Editing a nanobody against an Mrr domain protein

The binder covered a mixed surface on a type IV restriction endonuclease Mrr domain-containing protein from Atopobium minutum. Greasy side chains from helices, strands and loops formed a patch, with charged and polar groups around it.

Target: MSRQRAKGTRFETAIVRWLCSRTNNDGSTIYRKALSGMRDTGDIHIEAHGMIGIIEAKDHKQVAHALVERWQGQTIAERNNAHAEFGLLVIHTAGCGATEKSPTFGRNVVRMTLRDLSRISSAVIRIDGHEDSLWVQITLDDLLTLLED

Starting nanobody: QVQLQESGGGLVQAGGSLRLSCAASGNTSGIFPMGWYRQAPGKERELVASIDVDGFTNYADSVKGRFTISRDNAKNTVYLQMNSLKPEDTAVYYCAAVEIRPPGSGGLKIVVYFYWGQGTQVTVSS

Here is the predicted structure of the unmutated complex.
């Protein structure tokens, strides 16, 4: 098992714990997905506003543009494999804590397509049908606000 | 309230270059991912390139290696450098921006606004 895979597993667990503690979720609608040995369907199952989503989590030493682009493609593929309605890419951000007890954990970034943001936000006014190509970035703290909507 | 004004379109021969500019005016607190879309006659509007506040870029496969998006934060201006232009690049090019307002900016929830420019014509002759 690579060291990178072990770091990813710890970060996934931290995301679930952090989200559950802040939303009073007992793990029934936010949880780590079991590995199936079939197609990859993301790291975390999440439900928002009656919709099923997935989270792909990345905790990597170096975050270059090409790597983020690759992770974005993985997130879309995993969303589609899971037949999920939205997909989130959570990246451990330099200068932020990687554990759920860190006071800066909520500053870690969440990337998603504008289309998927519009599905979990009541406020998006106009989006043409090609929004899967436009990526936006918010924080985990901001995501909590969208989950409450 | 963000207004977007494109410039730099025109007629160019195949293999040539153009540089589009999009100046954003008006200001609110928020994250401004910005991008360029295009729409050719009889086709759906498609994303060409985007750039977020951290400088991460994304490109349509059809333009990778030929087009470059960049931003001058001091001028609130986004550029699209278009090289090795092909007749297939002929379209109206639209600047777009997304304003995300966090809960503390006058509401209890995130509000997302999407803004379009008026469009600028790019025509690539063979």
């Amino acid at each position: 098992m690579s060291r990178q895979r072990a770091k990813g597993t710890r970060f996934e667990t931290a995301i679930v714990r952090w989200l559950c503690s802040r939303t009073n979720n007992d793990g029934s609608t936010i949880y780590r997905k079991a590995l199936s040995g079939m197609r990859d369907t993301g790291d975390i199952h999440i439900e928002a506003h009656g919709m099923i989503g997935i989270i792909e989590a990345k905790d990597h030493k170096q975050v270059a543009h090409a790597l983020v682009e690759r992770w974005q493609g993985q997130t879309i593929a995993e969303r589609n494999n899971a037949h999920a309605e939205f997909g989130l890419l959570v990246i451990h951000t330099a200068g932020c804590g990687a554990t759920e007890k860190s006071p800066t954990f909520g500053r870690n970034v969440v990337r998603m397509t504008l289309r998927d943001l519009s599905r979990i936000s009541s406020a998006v006014i106009r989006i043409d049908g090609h929004e899967d190509s436009l990526w936006v970035q918010i924080t985990l703290d901001d995501l909590l606000t969208l989950l409450e909507d | 309230q963000v207004q977007l004004q494109e410039s730099g379109g025109g007629l160019v021969q195949a293999g040539g270059s153009l540089r589009l500019s999009c100046a954003a005016s008006g200001n609110t607190s928020g994250i401004f991912p910005m991008g360029w879309y295009r729409q050719a006659p009889g086709k759906e509007r498609e994303l060409v390139a985007s750039i977020d506040v951290d400088g991460f870029t994304n490109y349509a496969d059809s333009v990778k290696g030929r087009f470059t998006i960049s931003r001058d934060n001091a001028k609130n201006t986004v550029y699209l450098q278009m090289n090795s232009l092909k007749p297939e690049d002929t379209a109206v090019y639209y600047c777009a921006a997304v304003e995300i307002r966090p809960p503390g900016s006058g509401g209890l929830k995130i509000v997302v606004y999407f803004y379009w420019g008026q469009g600028t014509q790019v025509t690539v002759s063979s």

Numbering runs sequentially along each chain, without an antibody scheme. All structures and binding effects here are computed estimates that only experiments could confirm.

At the start, the binder's CDR3 loop lay across target L114, L117, I138 and L146, while CDR2 met target H65, R111 and Q137. Each candidate was made from, and compared with, the best design so far, called the baseline. Edits always refer to the binder.

The first candidate carried L108N and F114L in CDR3: probably a better binder. The new leucine kept the phenylalanine's contact with target L114 and added target I127, so a branched side chain may fit this greasy spot better. Binder N108 only grazed target T145, where leucine had no steady partner. Both edits entered the baseline.

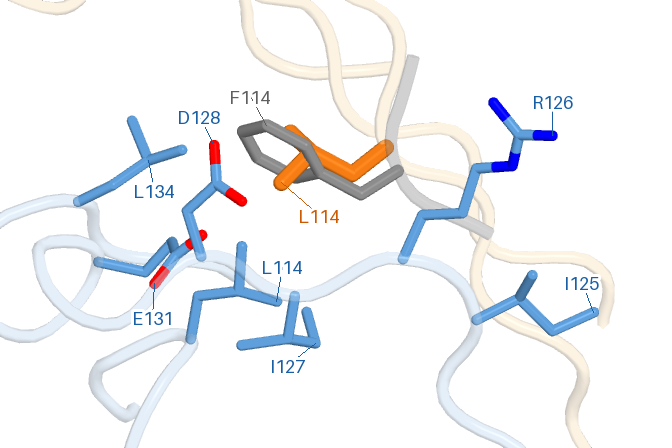
F114L near target L114 and I127, with the old side chain gray, the new one orange and target residues blue. Here and below, any dashes link polar atoms that lie close in one sampled model; the text counts only contacts that most of the models share.

The thing to know about F32K in CDR1, with I100F, I110S and V111T in CDR3, is that together they strengthened the predicted interaction. Binder F100 traded target V136 for D142 and L146, which binder I110 had covered, and kept target I138. Binder S110 stayed against target L146 and hydrogen-bonded to target T145 and, through backbone, D149. Binder K32 and T111 made only glancing contact. Ring and hydroxyl may have complemented each other, and all four edits were kept.

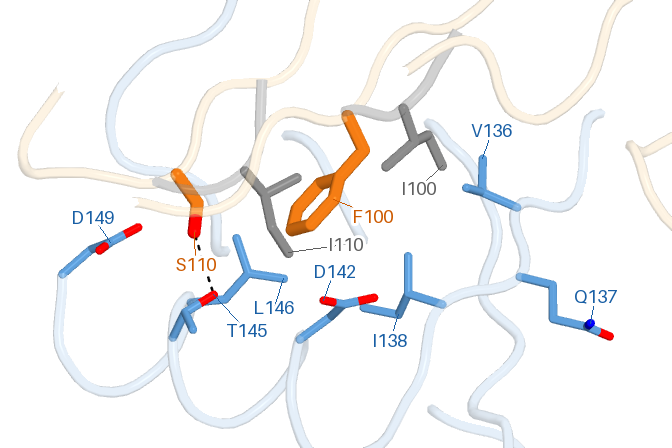
I110S and I100F near target I138, D142, T145 and L146.

The variant with K32Q in CDR1, S50L and F56W in CDR2, and S110Y in CDR3 showed far poorer predicted binding. No reliable pose emerged, leaving no new contacts to interpret. Three side chains had grown, so crowding was one possible cause. The baseline stood.

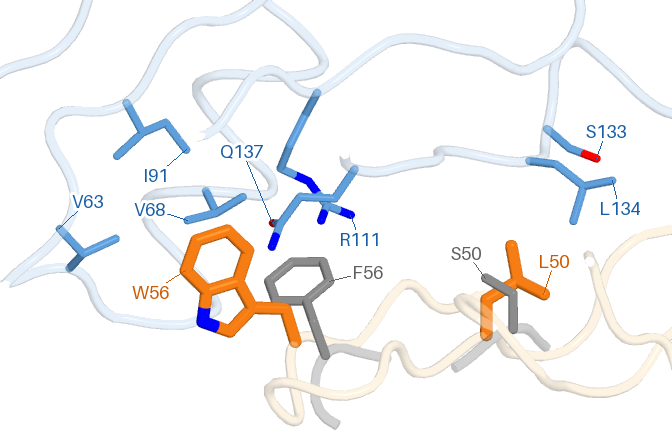
F56W and S50L near target V68, R111 and L134.

Next came P33L in CDR1, D52E and F56E in CDR2, and L114M: probably a much worse binder. Binder E52 preserved the salt bridge to target R111, but E56, though hydrogen-bonded to target H65, lost the ring's packing on target V68 and R111. Binder L33 let go of target V136, and M114 swapped target L114 and I127 for I125. Lost hydrophobic contact may have outweighed the polar gains, and the set was dropped.

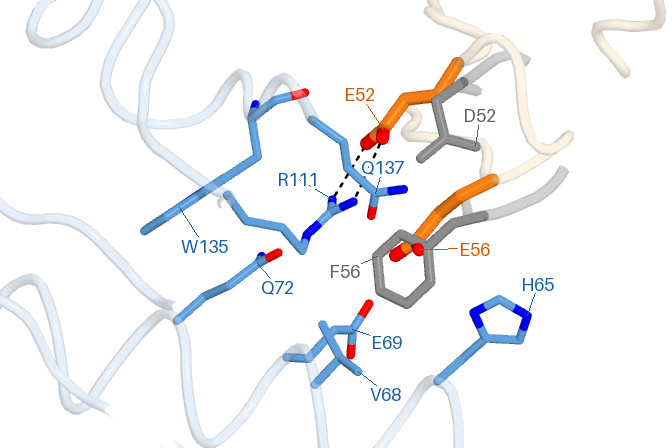
F56E and D52E near target H65, V68 and R111.

Together, F100Y and V112F in CDR3 were predicted to weaken the interaction. The tyrosine hydrogen-bonded to target D142 but left target I138 and L146, which binder F112 reached in addition to target L117. Binder S110 lost its hydrogen bonds. The two rings may have competed for one hollow, and neither was kept.

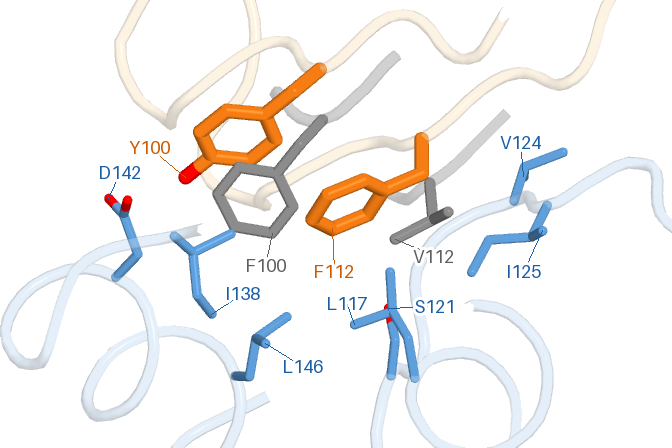
V112F and F100Y near target L117, I138, D142 and L146.

The F100W, V112I, Y113E and L114G variant, edited entirely in CDR3, showed much poorer computed binding. Binder W100 and I112 touched more of the target, and E113 exchanged packing on target I125 for a salt bridge to target R126. But glycine, having no side chain, abandoned target L114, and binder S110 lost its bond to target T145. Those losses may have dominated, and the baseline stayed.

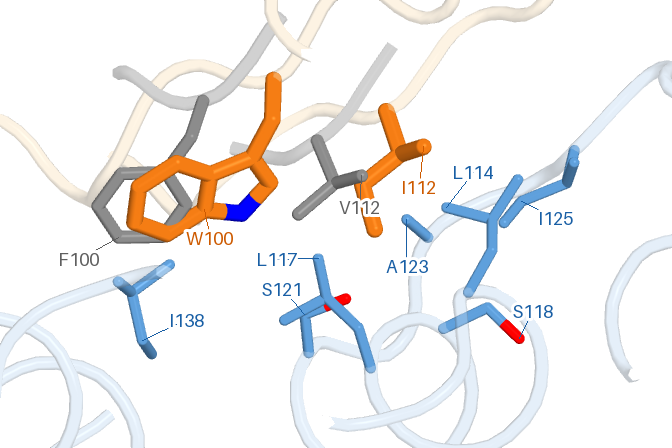
V112I and F100W near target L117, S118, A123 and I138.

The next candidate paired F100I with L114T: probably a far weaker binder, and not retained. It could not be placed confidently on the target. Isoleucine had served at binder position 100 in the starting design, so the polar threonine or the changed surroundings may have mattered.

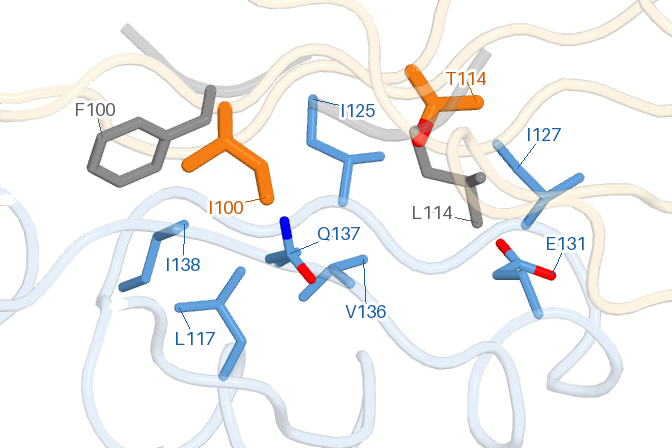
F100I and L114T near target I125, I127 and I138.

Y113S, alone in CDR3, strengthened the predicted interaction and joined the baseline. The tyrosine had rested on target I125, whereas serine hardly reached it. The contacts did not explain the gain, but the ring was evidently dispensable.

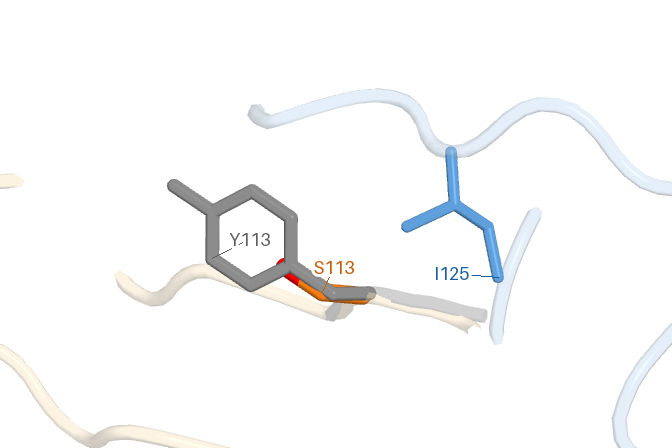
Y113S beside target I125.

The D52P and F56W variant in CDR2 showed far poorer predicted binding. Tryptophan extended the old ring's contacts to target V63 and A64, but proline, resting on target Q137, could not replace aspartate's salt bridge to target R111. Binder D54 kept only a backbone hydrogen bond to target Q137. A larger footprint apparently failed to repay the disturbed polar pairings, and both edits were discarded.

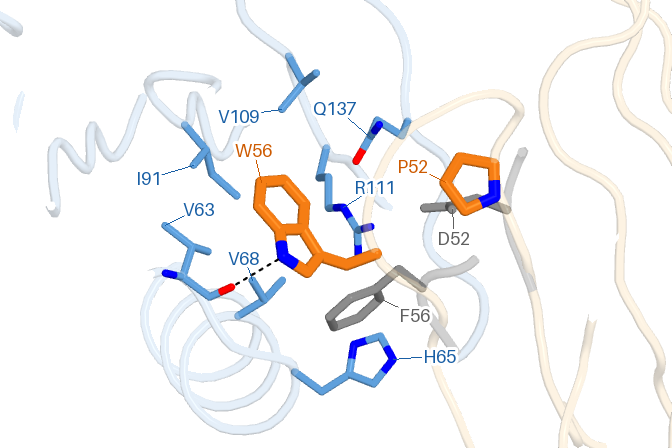
F56W and D52P near target V63, H65, R111 and Q137.

Then came P33V in CDR1 and P103R in CDR3: probably a better binder. Valine kept the proline's contact with target L134 but not V136. Arginine replaced packing on target T145 with a salt bridge to target E148. That charge pairing was a plausible source of the gain, though it was never tested alone. Both edits went forward.

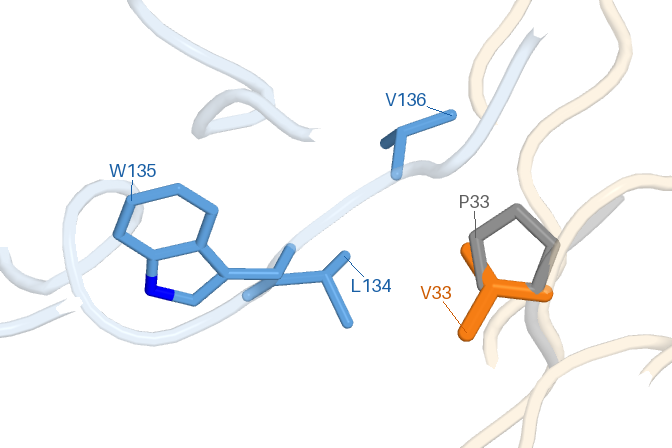
P33V near target L134 and V136.

What mattered about S110L and L114W was that they greatly weakened the predicted interaction. Leucine still touched target L146 but had no hydroxyl for target T145. Tryptophan kept target L114 and moved from target I125 to I127 and L134, while binder K32, V33 and V98 lost contacts with target L134 or V136. The bulky ring may have pushed them away. The baseline held.

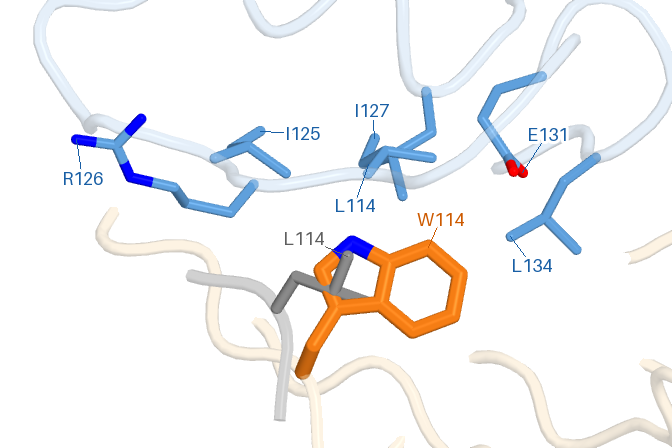
L114W near target L114, I125, I127 and L134.

The V33I and F100L variant showed much poorer modelled binding. Isoleucine added target V136 to L134, but binder K32 and V98 lost target V136. Leucine kept target D142 and L146 without reaching I138, suggesting that it filled this site less well than phenylalanine. A new salt bridge from binder K32 to target D142 did not rescue the pair, which was dropped.

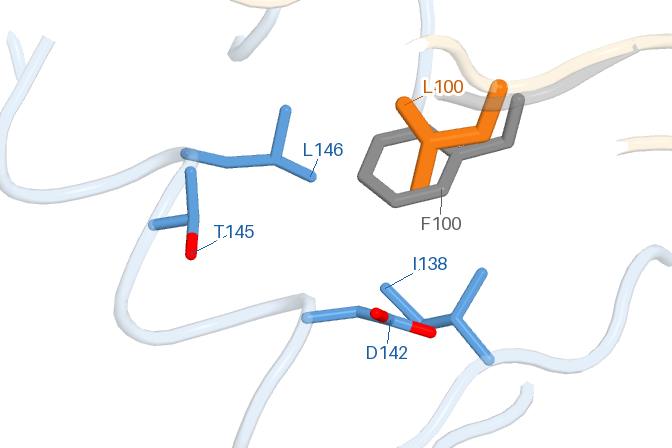
F100L near target I138, D142 and L146.

K109Q and S110F followed in CDR3: probably a worse binder. Glutamine lay on target T145, where lysine had met the acidic target D149. Phenylalanine gave up serine's hydrogen bond and took target D142, which binder F100 lost. The whole pose shifted, perhaps to accommodate the ring, and the baseline was retained.

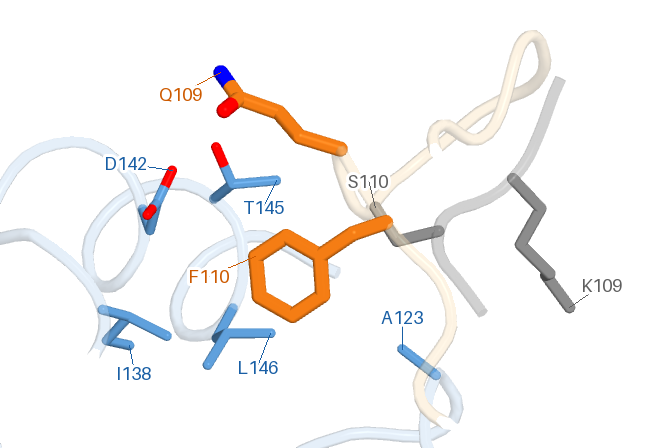
S110F and K109Q near target D142, T145 and L146, with the old binder laid onto the new pose.

G55S in CDR2 left the predicted interaction about where it was. Glycine's backbone hydrogen bond to target H65 gave way to a faint contact, while binder F56 regained packing on target R111. These changes may have cancelled, and glycine stayed.

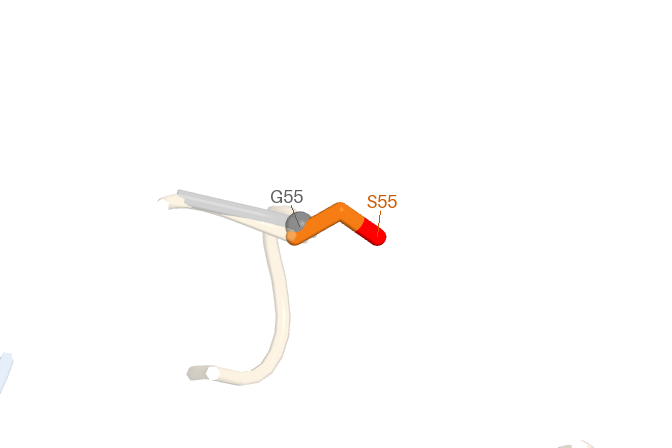
G55S, with no target residue close enough to be drawn.

The F100N and P102Q variant in CDR3 showed far poorer predicted binding and was set aside. It had no trustworthy pose. Polar amides had replaced the ring on target I138 and L146 and the proline on target T145, plausibly removing hydrophobic support and loop stiffness together.

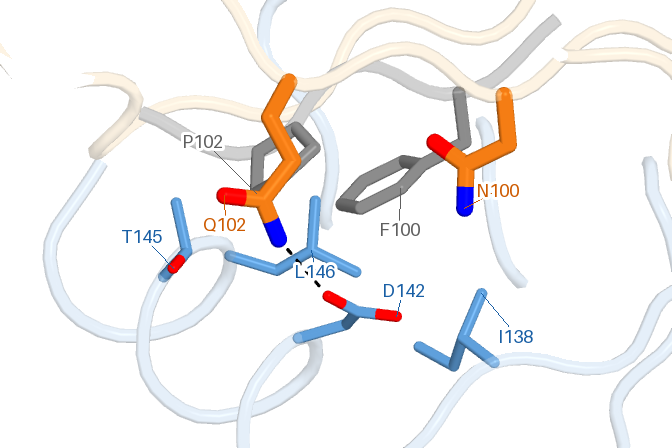
F100N and P102Q near target I138, T145 and L146.

Another candidate combined K32T with V98W in CDR3: probably a much worse binder. Threonine touched target V136 as lysine had. Tryptophan kept target L114 but traded target V136 for L134, which binder V33 lost, and binder S110 again lost its bond to target T145. The ring may have been too large for valine's place, and neither edit was kept.

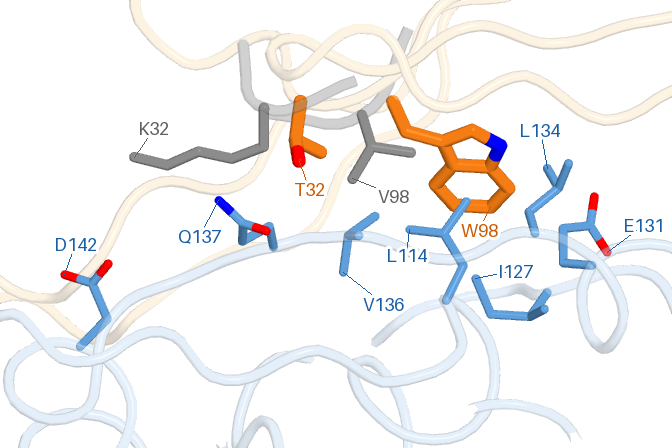
V98W and K32T near target L114, L134 and V136.

The best design overall was therefore the baseline left by P33V and P103R, which also carried F32K, I100F, L108N, I110S, V111T, Y113S and F114L. It was predicted to bind far better than the start, with a confidently modelled interface.

Final nanobody: QVQLQESGGGLVQAGGSLRLSCAASGNTSGIKVMGWYRQAPGKERELVASIDVDGFTNYADSVKGRFTISRDNAKNTVYLQMNSLKPEDTAVYYCAAVEFRPRGSGGNKSTVSLYWGQGTQVTVSS

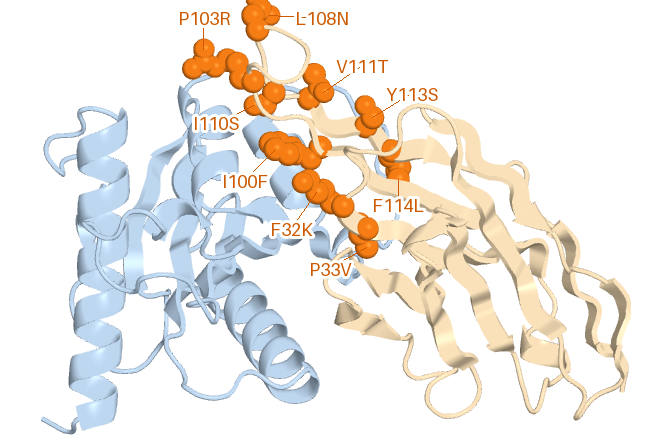
The whole final complex, with the target pale blue, the binder pale orange and side chains that differ from the start as orange spheres.

For this target, the predictions favored hydrophobic side chains of fitting size in CDR3: phenylalanine at binder 100 against target I138 and L146, leucine at binder 114 against target L114 and I125, and valines at binder 98 and 112 against target V136 and L117 respectively. Binder F56 covered target H65 and V68, while binder V33, Y37 and L47 gathered around target L134.

Around that core, they favored matched polar partners: binder D52 with target R111, binder D54 with target Q137, binder R103 with target E148, and a small hydroxyl at binder 110 for target T145. Serine was preferred to tyrosine at binder 113.

They disfavored candidates that put bulk at binder 98 or 110, or replaced binder D52, F56, F100 or L114, even when new contacts appeared. Most of those edits came in groups, so these preferences are inferences about combinations rather than settled rules for single residues.